Minibinder design against the phosphomevalonate dehydratase small subunit

Target, the phosphomevalonate dehydratase small subunit: MIIFNHLCGVILLITGRSISRGRGTGKLLVSPEPISFLSGVDPETGIVVEKGHPLEGTSVAGTVLVFPYGKGSTVGSYVIYALSRNGHAPAAIVNTEAEPIIATGAIIGNIPMIDRPKIPLDRLMTGTQAIVDGDAGTLEYDGTPV

Starting minibinder: QEKGEKGEGKENFKELIEIIKDYDKEFSEEAKILIEEMENASEEEPIEIFKKLVEVFERYLKRRQ

The predicted pose of the binder on its target:
């Protein structure tokens, strides 16, 4: 992990594994629970609609979306692809462990993705600006206090 | 102009075929079979094609373990 101080800020570089190429920037949106894309996310808006889900009512669009893994039908990859076509996909995806459904959706939707970040997910804070580099397999995380 | 009724499936498959080729440069046997299926598929089979995509990329991920 490389730390670079910049004007009272702290940039943390977290290593993981490259899953889907590209570079995505956005605010972290962190879920401790898995996400079902087929029935749990509206493909037209990116809003999480699964009742009782920690992210219920929140849009994934443009975020660096962090969750442990996907759940539900293999058709969830199609929903992720549709989100990309509709302009409401995450800017990037970070998983604890990539499973084929999410990885496929990210790849065919051109959504940068990594897994196995060398940090526990509960140490990542929703709302913090982050950059995923799907080619290098890294997550840059702005630790600057707000 | 890109929005088609039954033809949309084939246009979408052309893009997906290029993505498969970019990620699986060795053209695993499963990827080759899927590409041939997508080139010959009717526009009414997107669910089955996406299931097979998941299988192709599952094998890709396993090769990277």
């Amino acid at each position: 992990m490389i730390i670079f101080n910049h004007l009272c800020g702290v940039i943390l570089l977290i290593t993981g594994r490259s899953i889907s190429r590209g570079r995505g920037t956005g605010k972290l949106l962190v879920s401790p629970e898995p996400i079902s894309f087929l029935s749990g996310v509206d493909p037209e808006t990116g809003i999480v609609v699964e009742k009782g889900h920690p992210l219920e009512g929140t849009s994934v669009a443009g975020t660096v979306l962090v969750f442990p893994y996907g759940k539900g039908s293999t058709v969830g990859s199609y929903v992720i692809y549709a989100l990309s076509r509709n302009g409401h996909a995450p800017a990037a995806i970070v998983n604890t462990e990539a499973e084929p459904i999410i990885a496929t959706g990210a790849i065919i939707g051109n959504i940068p993705m990594i897994d196995r970040p060398k940090i526990p997910l509960d140490r990542l804070m929703t709302g913090t600006q982050a950059i995923v580099d799907g080619d290098a397999g890294t997550l840059e995380y702005d630790g600057t206090p707000v | 102009q890109e929005k088609g009724e039954k033809g949309e499936g084939k246009e979408n498959f052309k893009e997906l075929i290029e993505i498969i080729k970019d990620y699986d440069k060795e053209f695993s046997e499963e990827a080759k079979i899927l590409i041939e299926e997508m080139e010959n598929a009717s526009e009414e089979e997107p669910i089955e094609i996406f299931k097979k995509l998941v299988e192709v990329f599952e094998r890709y991920l396993k090769r990277r373990q």

All structures and binding outcomes described here were computed, not measured.

1. The E58->A variant had far lower predicted affinity than the starting binder, which served as the first template. Binder E58, on helix 3, had rested against target P100, and with alanine there the binder could not be placed reliably. The longer side chain may have helped seat the helix, but there were no new contacts to confirm this. The substitution was dropped.

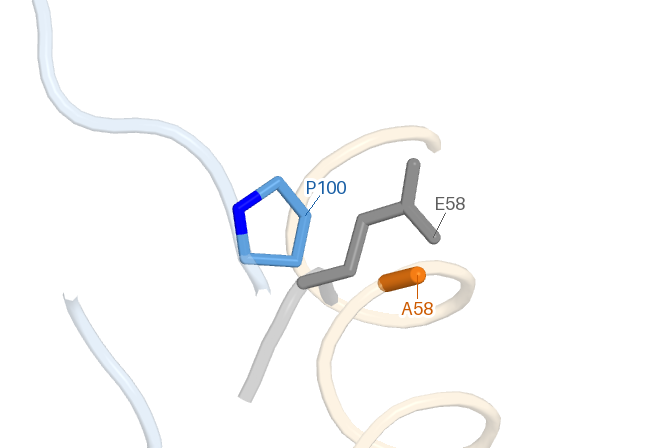
Binder E58->A beside target P100, with the old side chain in gray, the new one in orange and the target in blue. Each close-up shows one of several predicted models, with close polar atoms joined by dashes; a bond that most other predictions lack is treated as absent in the text.

2. With I19->A and R64->S introduced together, binding was predicted to weaken greatly. Binder I19, on helix 1, had grazed target I107 and I108, while binder R64, on helix 3, had hydrogen bonded to the backbone of target S18. The variant had no dependable binding position. Either shortened side chain could have been responsible, and neither was kept.

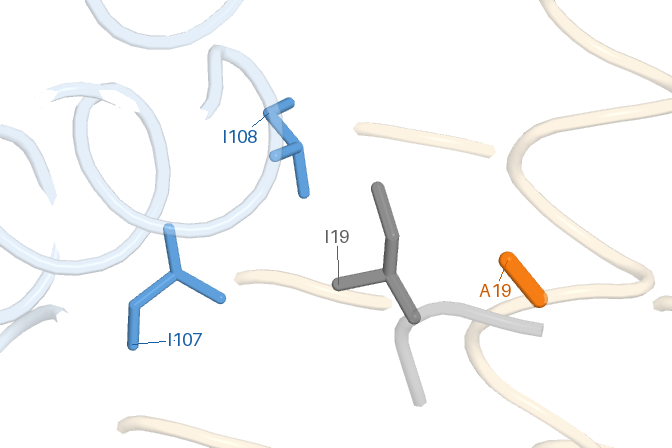
Binder I19->A near target I107 and I108, with the variant laid onto the earlier design's pose.

3. Where E8->I was made, predicted affinity climbed. Neither glutamate nor isoleucine at this position in the binder's N-terminal loop held a lasting contact with the target. Elsewhere, binder N12 gained a hydrogen bond to target Y81 and binder Y60 settled against target I107, while binder L16 lost contact with target Y81. The benefit was therefore probably indirect. This design became the template.

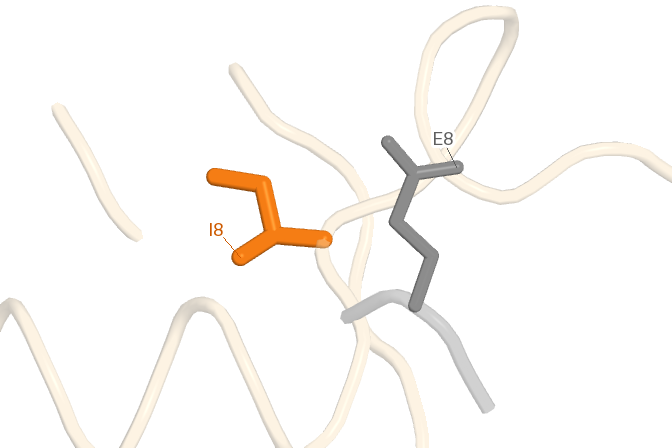
Binder E8->I, with the old binder laid onto the new pose and no target residue close enough to draw.

4. According to the prediction, the M38->F variant bound far worse than the template. Binder position 38, on helix 2, did not consistently touch the target before or after, so the contacts did not explain the loss. A rigid ring in place of flexible methionine may have disturbed the binder's own packing. Methionine was retained.

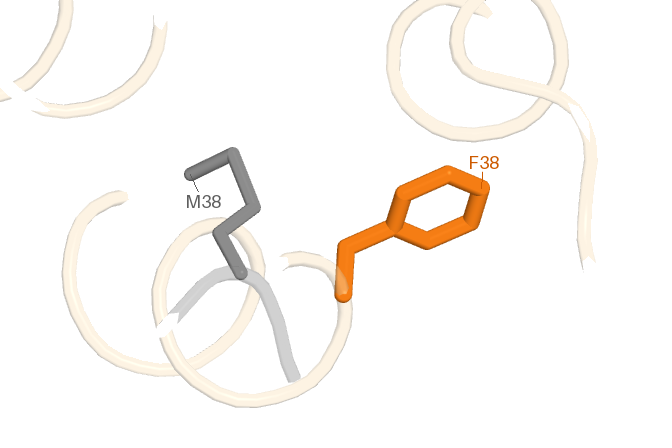
Binder M38->F, with no target residue near enough to be shown.

5. The pair E5->Q and F50->E was a heavy loser for predicted binding. Binder E5, in the N-terminal loop, had only brushed target Y78, whereas binder F50, on helix 3, had nestled among target S77, Y78, Y81 and I108. No reliable complex emerged for the variant. Burying a carboxylate in that largely nonpolar patch was the likelier cause, although the substitutions were not tested separately. Both were discarded.

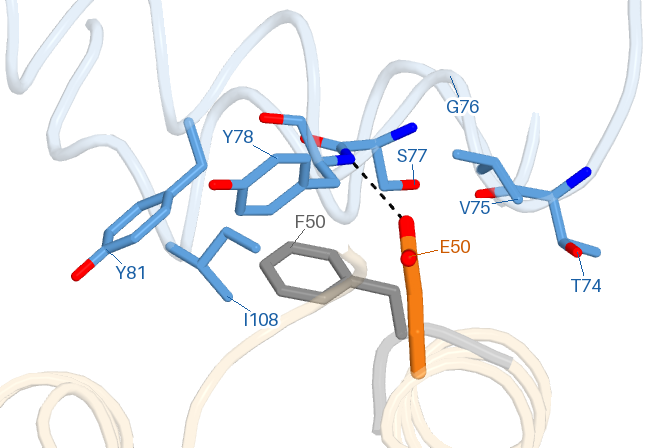
Binder F50->E among target residues including S77, Y78, Y81 and I108.

6. With G9->T and F57->V, the modelled grip on the target was tighter than before. Binder loop position 9 made no stable contact in either form. On helix 3, F57 had lain against target T104 and I107, and the smaller valine met target A103 and T104, a surface that may suit a compact nonpolar group. Binder L16 regained target Y81 and binder I20 reached target I108, but binder N12 and F50 lost their contacts with target Y81, and binder Y60 left target I107. Binder R64 also came near the like-charged target R17. Neither substitution could be credited alone, and both entered the template.

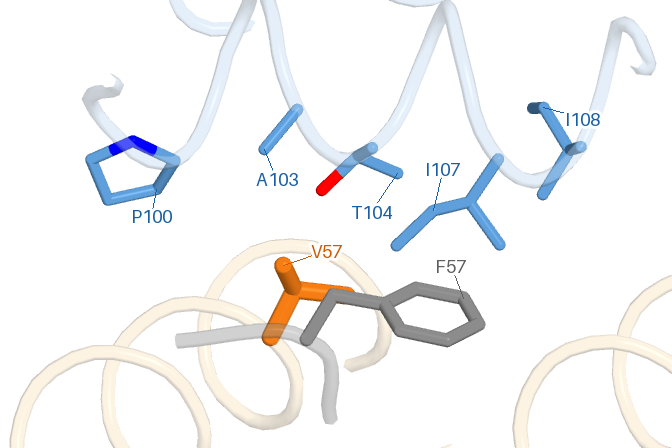
Binder F57->V facing target P100, A103, T104, I107 and I108.

7. The G7->A variant had a predicted affinity similar to the template's. Binder G7, in the N-terminal loop, had skimmed target Y81 and R85, and alanine skimmed only Y81. The added methyl group apparently found little to engage, and the template was unchanged.

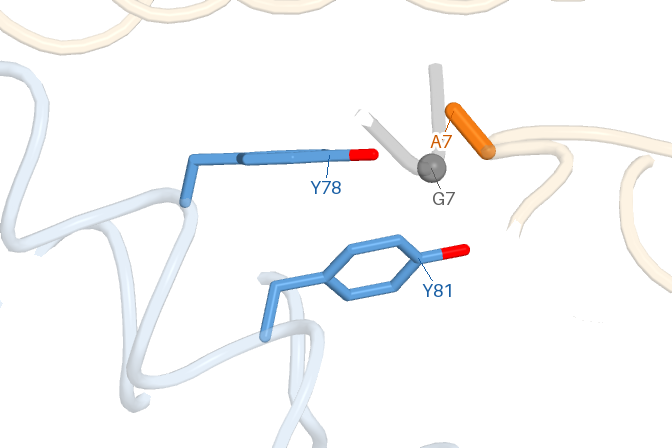
Binder G7->A near target Y78 and Y81.

8. When E58->A was introduced into this template, binding was predicted to stay about the same. Alanine still lay against target P100, as glutamate had, although binder I47 lost target V75 and binder V57 lost target A103. The contrast with design 1 suggested that the cost of this substitution depended on the rest of the binder. E58 was retained.

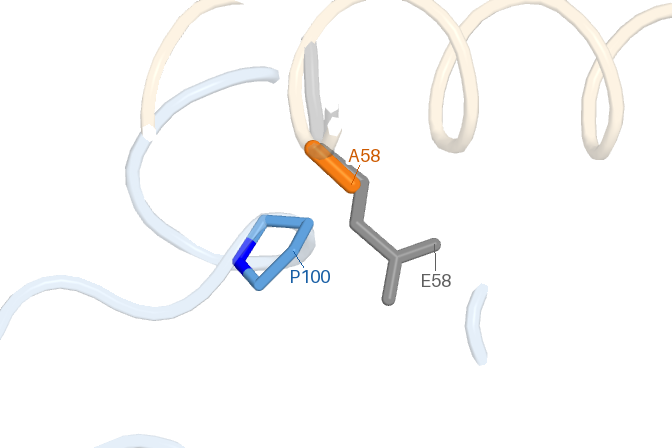
Binder E58->A next to target P100.

9. Where L16->V was made, predicted affinity fell sharply. On binder helix 1, valine touched target Y81 and I108 just as leucine had. Binder L61 even gained contact with target P100, and the backbone of binder R64 bonded to target R17, so the contacts did not account for the fall. Valine is shorter and less favorable in a helix, which may have impaired the fit or the fold. Leucine stayed.

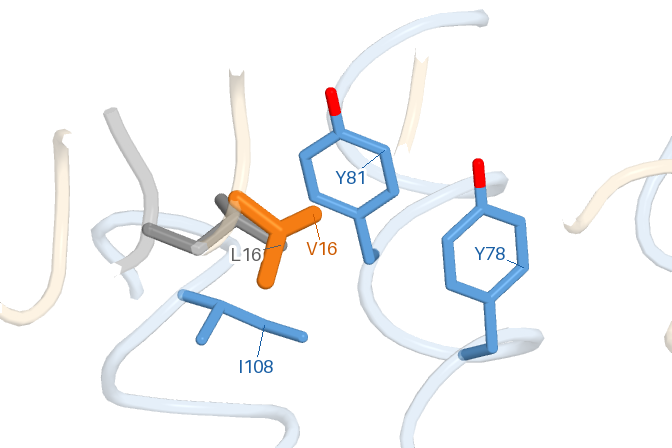
Binder L16->V with target Y78, Y81 and I108.

10. According to the prediction, the E5->L variant bound much like the template. In the binder's N-terminal loop, a glancing contact with target Y78 became a hydrogen bond from the leucine's backbone. Binder N12 bonded to target Y81, binder F27 reached target I107, and binder I19 moved from target I107 to N110. Binder I20 lost target I108, and binder R64 drew away from target R17. These shifts seemed to cancel out, and the substitution was not kept.

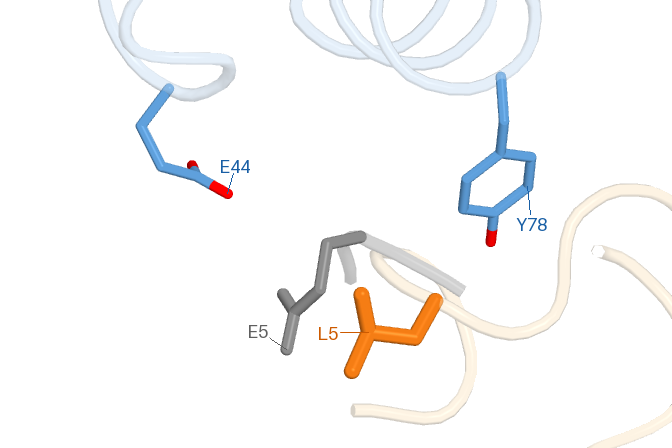
Binder E5->L with target E44 and Y78.

11. P46->I was a winner for predicted binding. Proline at this position on binder helix 3 had made no lasting contact, whereas isoleucine leaned against target Y78. A branched hydrocarbon suits a tyrosine ring, and removing proline may also have altered the helix favorably. Binder I19 shifted from target I107 to N110, binder D22 and F27 met target R21 and I107 respectively, and binder I20 lost target I108. This design became the template.

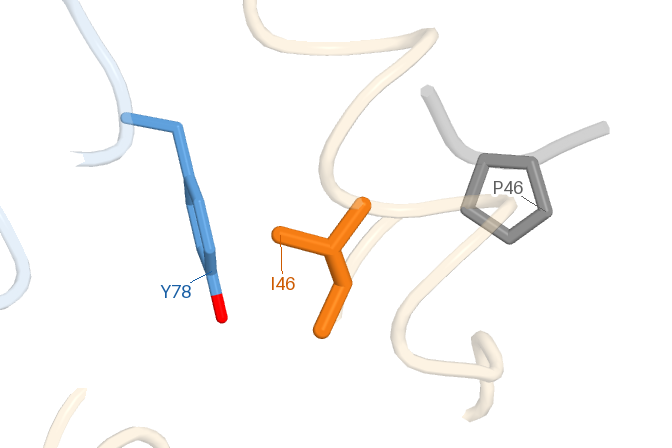
Binder P46->I beside target Y78.

12. With I19->A and Q65->M, the modelled grip was about as tight as before. On binder helix 1, I19 had contacted target N110, and alanine met target I108 instead. At the binder's C-terminus, Q65 had brushed target R17 and R116, and methionine brushed only R116. Binder L16 lost target I108, and binder D22 lost target R21. Alanine at position 19 was thus tolerated here, unlike in design 2, though both the template and the partner substitution differed. Neither change was kept.

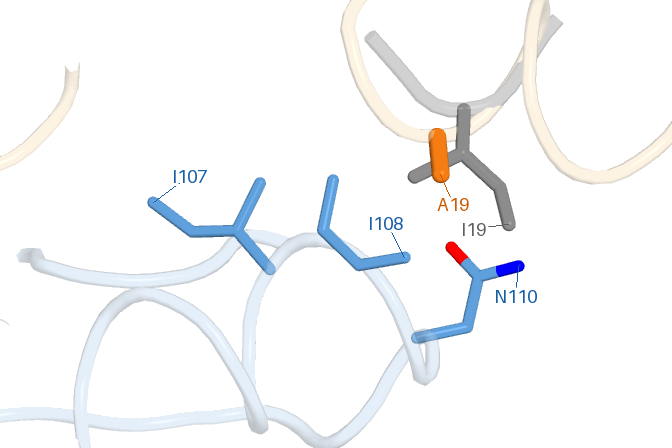
Binder I19->A near target I107, I108 and N110.

13. The variant with N12->E and I19->K, both on binder helix 1, had a predicted affinity similar to the template's. N12 had lightly touched target Y81 and R85, and glutamate formed a salt bridge with R85. I19 had rested on target N110, whereas lysine lay along target R21 and hydrogen bonded to target S20, N110 and the backbones of R21 and I107. Binder G7, I35 and M38 also gained contacts, while binder Y23 lost target S20. The cost of stripping water from charged groups may have offset the new bonds. The template stood.

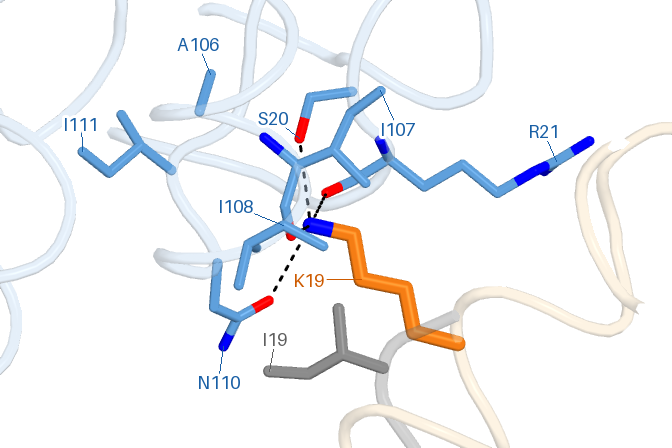
Binder I19->K among target residues including S20, R21, I107 and N110.

14. With E43->L introduced, binding was expected to stay about the same. Binder E43, on helix 3, had both lain against target Y78 and hydrogen bonded to it. Leucine kept only the packing, while binder N12 gained a hydrogen bond to target R85. The exchange appeared roughly even, and glutamate was retained.

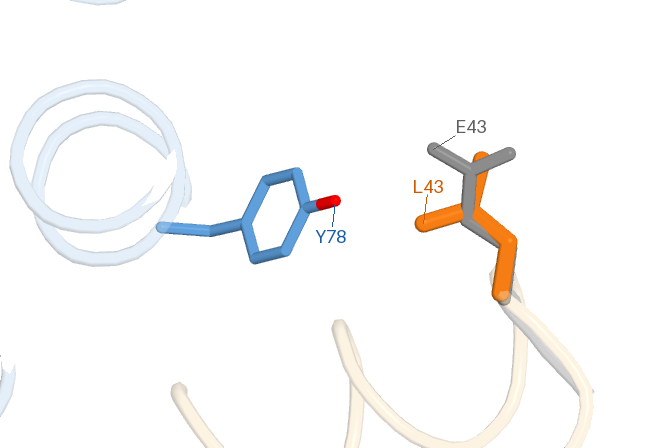
Binder E43->L next to target Y78.

15. Where E2->L and E5->P were made, predicted affinity was preserved. Neither glutamate in the binder's N-terminal loop had held a steady contact in this template. Leucine grazed target R85, and proline sat against target Y78 and A82, with its backbone hydrogen bonded to Y78. Binder N12 also bonded to target R85. Ordering a flexible tail may have cost as much as these contacts returned. Neither substitution was carried forward.

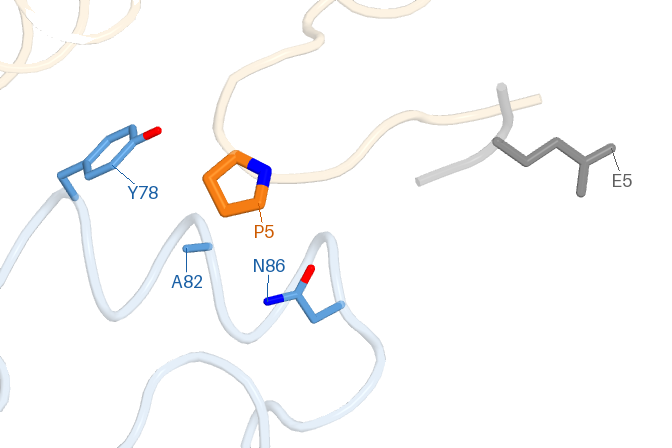
Binder E5->P near target Y78, A82 and N86, with the old binder laid onto the new pose.

16. According to the prediction, the variant with G7->Y, N12->Q, D22->A and Y60->F bound better than the template. Binder loop residue G7 had only skimmed target R85, but tyrosine lay against target Y78 and R85 and hydrogen bonded to both, as its ring and hydroxyl allow. On binder helix 1, position 12 went from brushing target Y81 and R85 to brushing R85 alone, and position 22 traded packing against target R21 for a hydrogen bond from its own backbone. On helix 3, Y60 had lacked a stable contact, while the less polar phenylalanine met target I107. Binder Y23 also bonded to target S20, binder L61 reached target I19, and binder R64 no longer had its charge close to that of target R17. No single substitution could be credited, and all four entered the template.

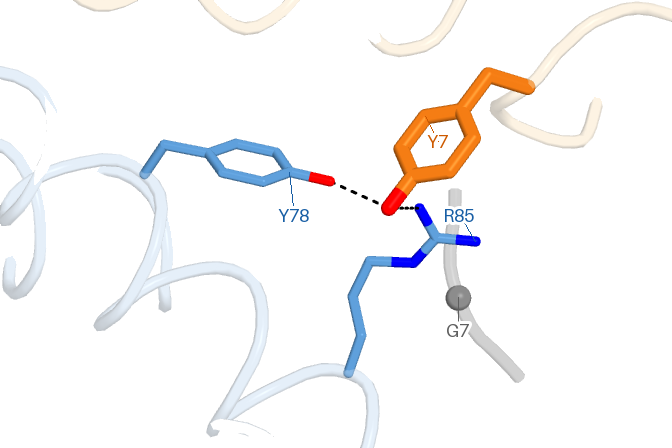
Binder G7->Y with target Y78 and R85, with the old binder laid onto the new pose.

17. E58->A was a heavy loser for predicted binding on this template. Alanine kept the helix 3 contact with target P100, but binder Y7 lost its packing against target Y78 and its side-chain hydrogen bonds to target Y78 and R85. The damage thus seemed indirect, and the contacts did not show how it reached the loop. E58 was retained.

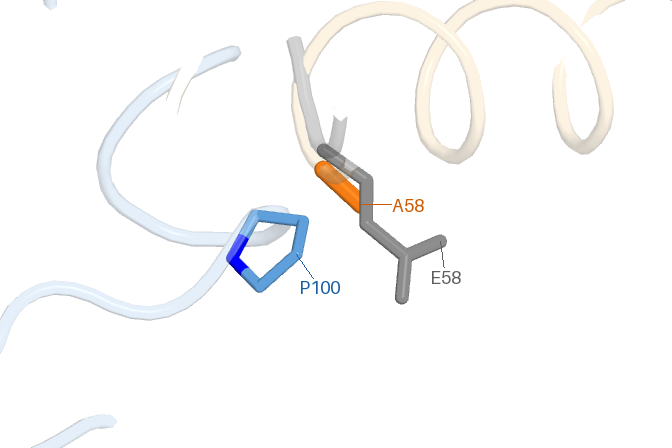
Binder E58->A alongside target P100.

Design 16 was the best overall, with a confidently modelled interface and far better predicted binding than the starting binder. It carried G7->Y, E8->I, G9->T, N12->Q, D22->A, P46->I, F57->V and Y60->F.

Final sequence: QEKGEKYITKEQFKELIEIIKAYDKEFSEEAKILIEEMENASEEEIIEIFKKLVEVVERFLKRRQ

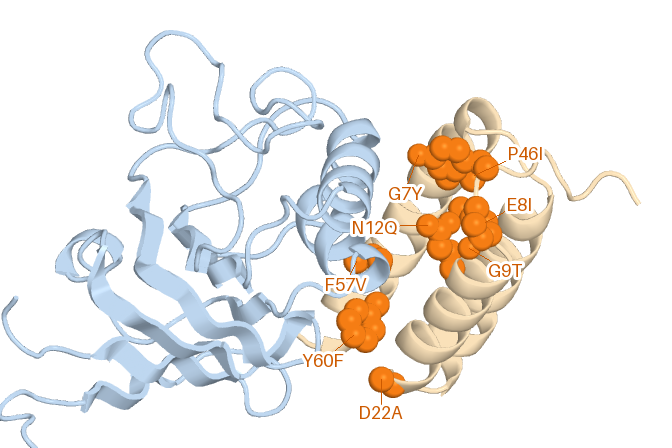
The whole final complex, with the target in pale blue, the binder in pale orange and the side chains that differ from the start as orange spheres.

Against this target, the predictions favored a mostly nonpolar face on binder helix 3. Branched binder residues I46 and I47 covered target Y78, with I47 also reaching target V75, and aromatic binder F50 sat among target S77, Y78, Y81, T104 and I108. Compact binder V54 and V57 fitted around target T104, while binder L61 covered target I19, E99 and P100. Target I107 and I108 took further hydrophobic partners in binder L16, F27, L53 and F60.

Around that core, the favored design combined packing with hydrogen bonds: binder Y7 at target Y78 and R85, binder Y23 at target S20 and R21, and binder E43 at target Y78, where leucine served about as well. Binder A22 and R64 added hydrogen bonds involving backbone atoms along the target's R17 to R21 stretch. Extra charged contacts from helix 1 and nonpolar residues at binder positions 2 and 5 brought no predicted gain, whereas isoleucine at position 8 helped without a steady contact.

The predictions argued against valine at binder position 16, phenylalanine at 38 and alanine at 58, which was tolerated on only one of three templates. They also cautioned against a charge at binder position 50 and serine at 64, although each was tried only alongside another substitution.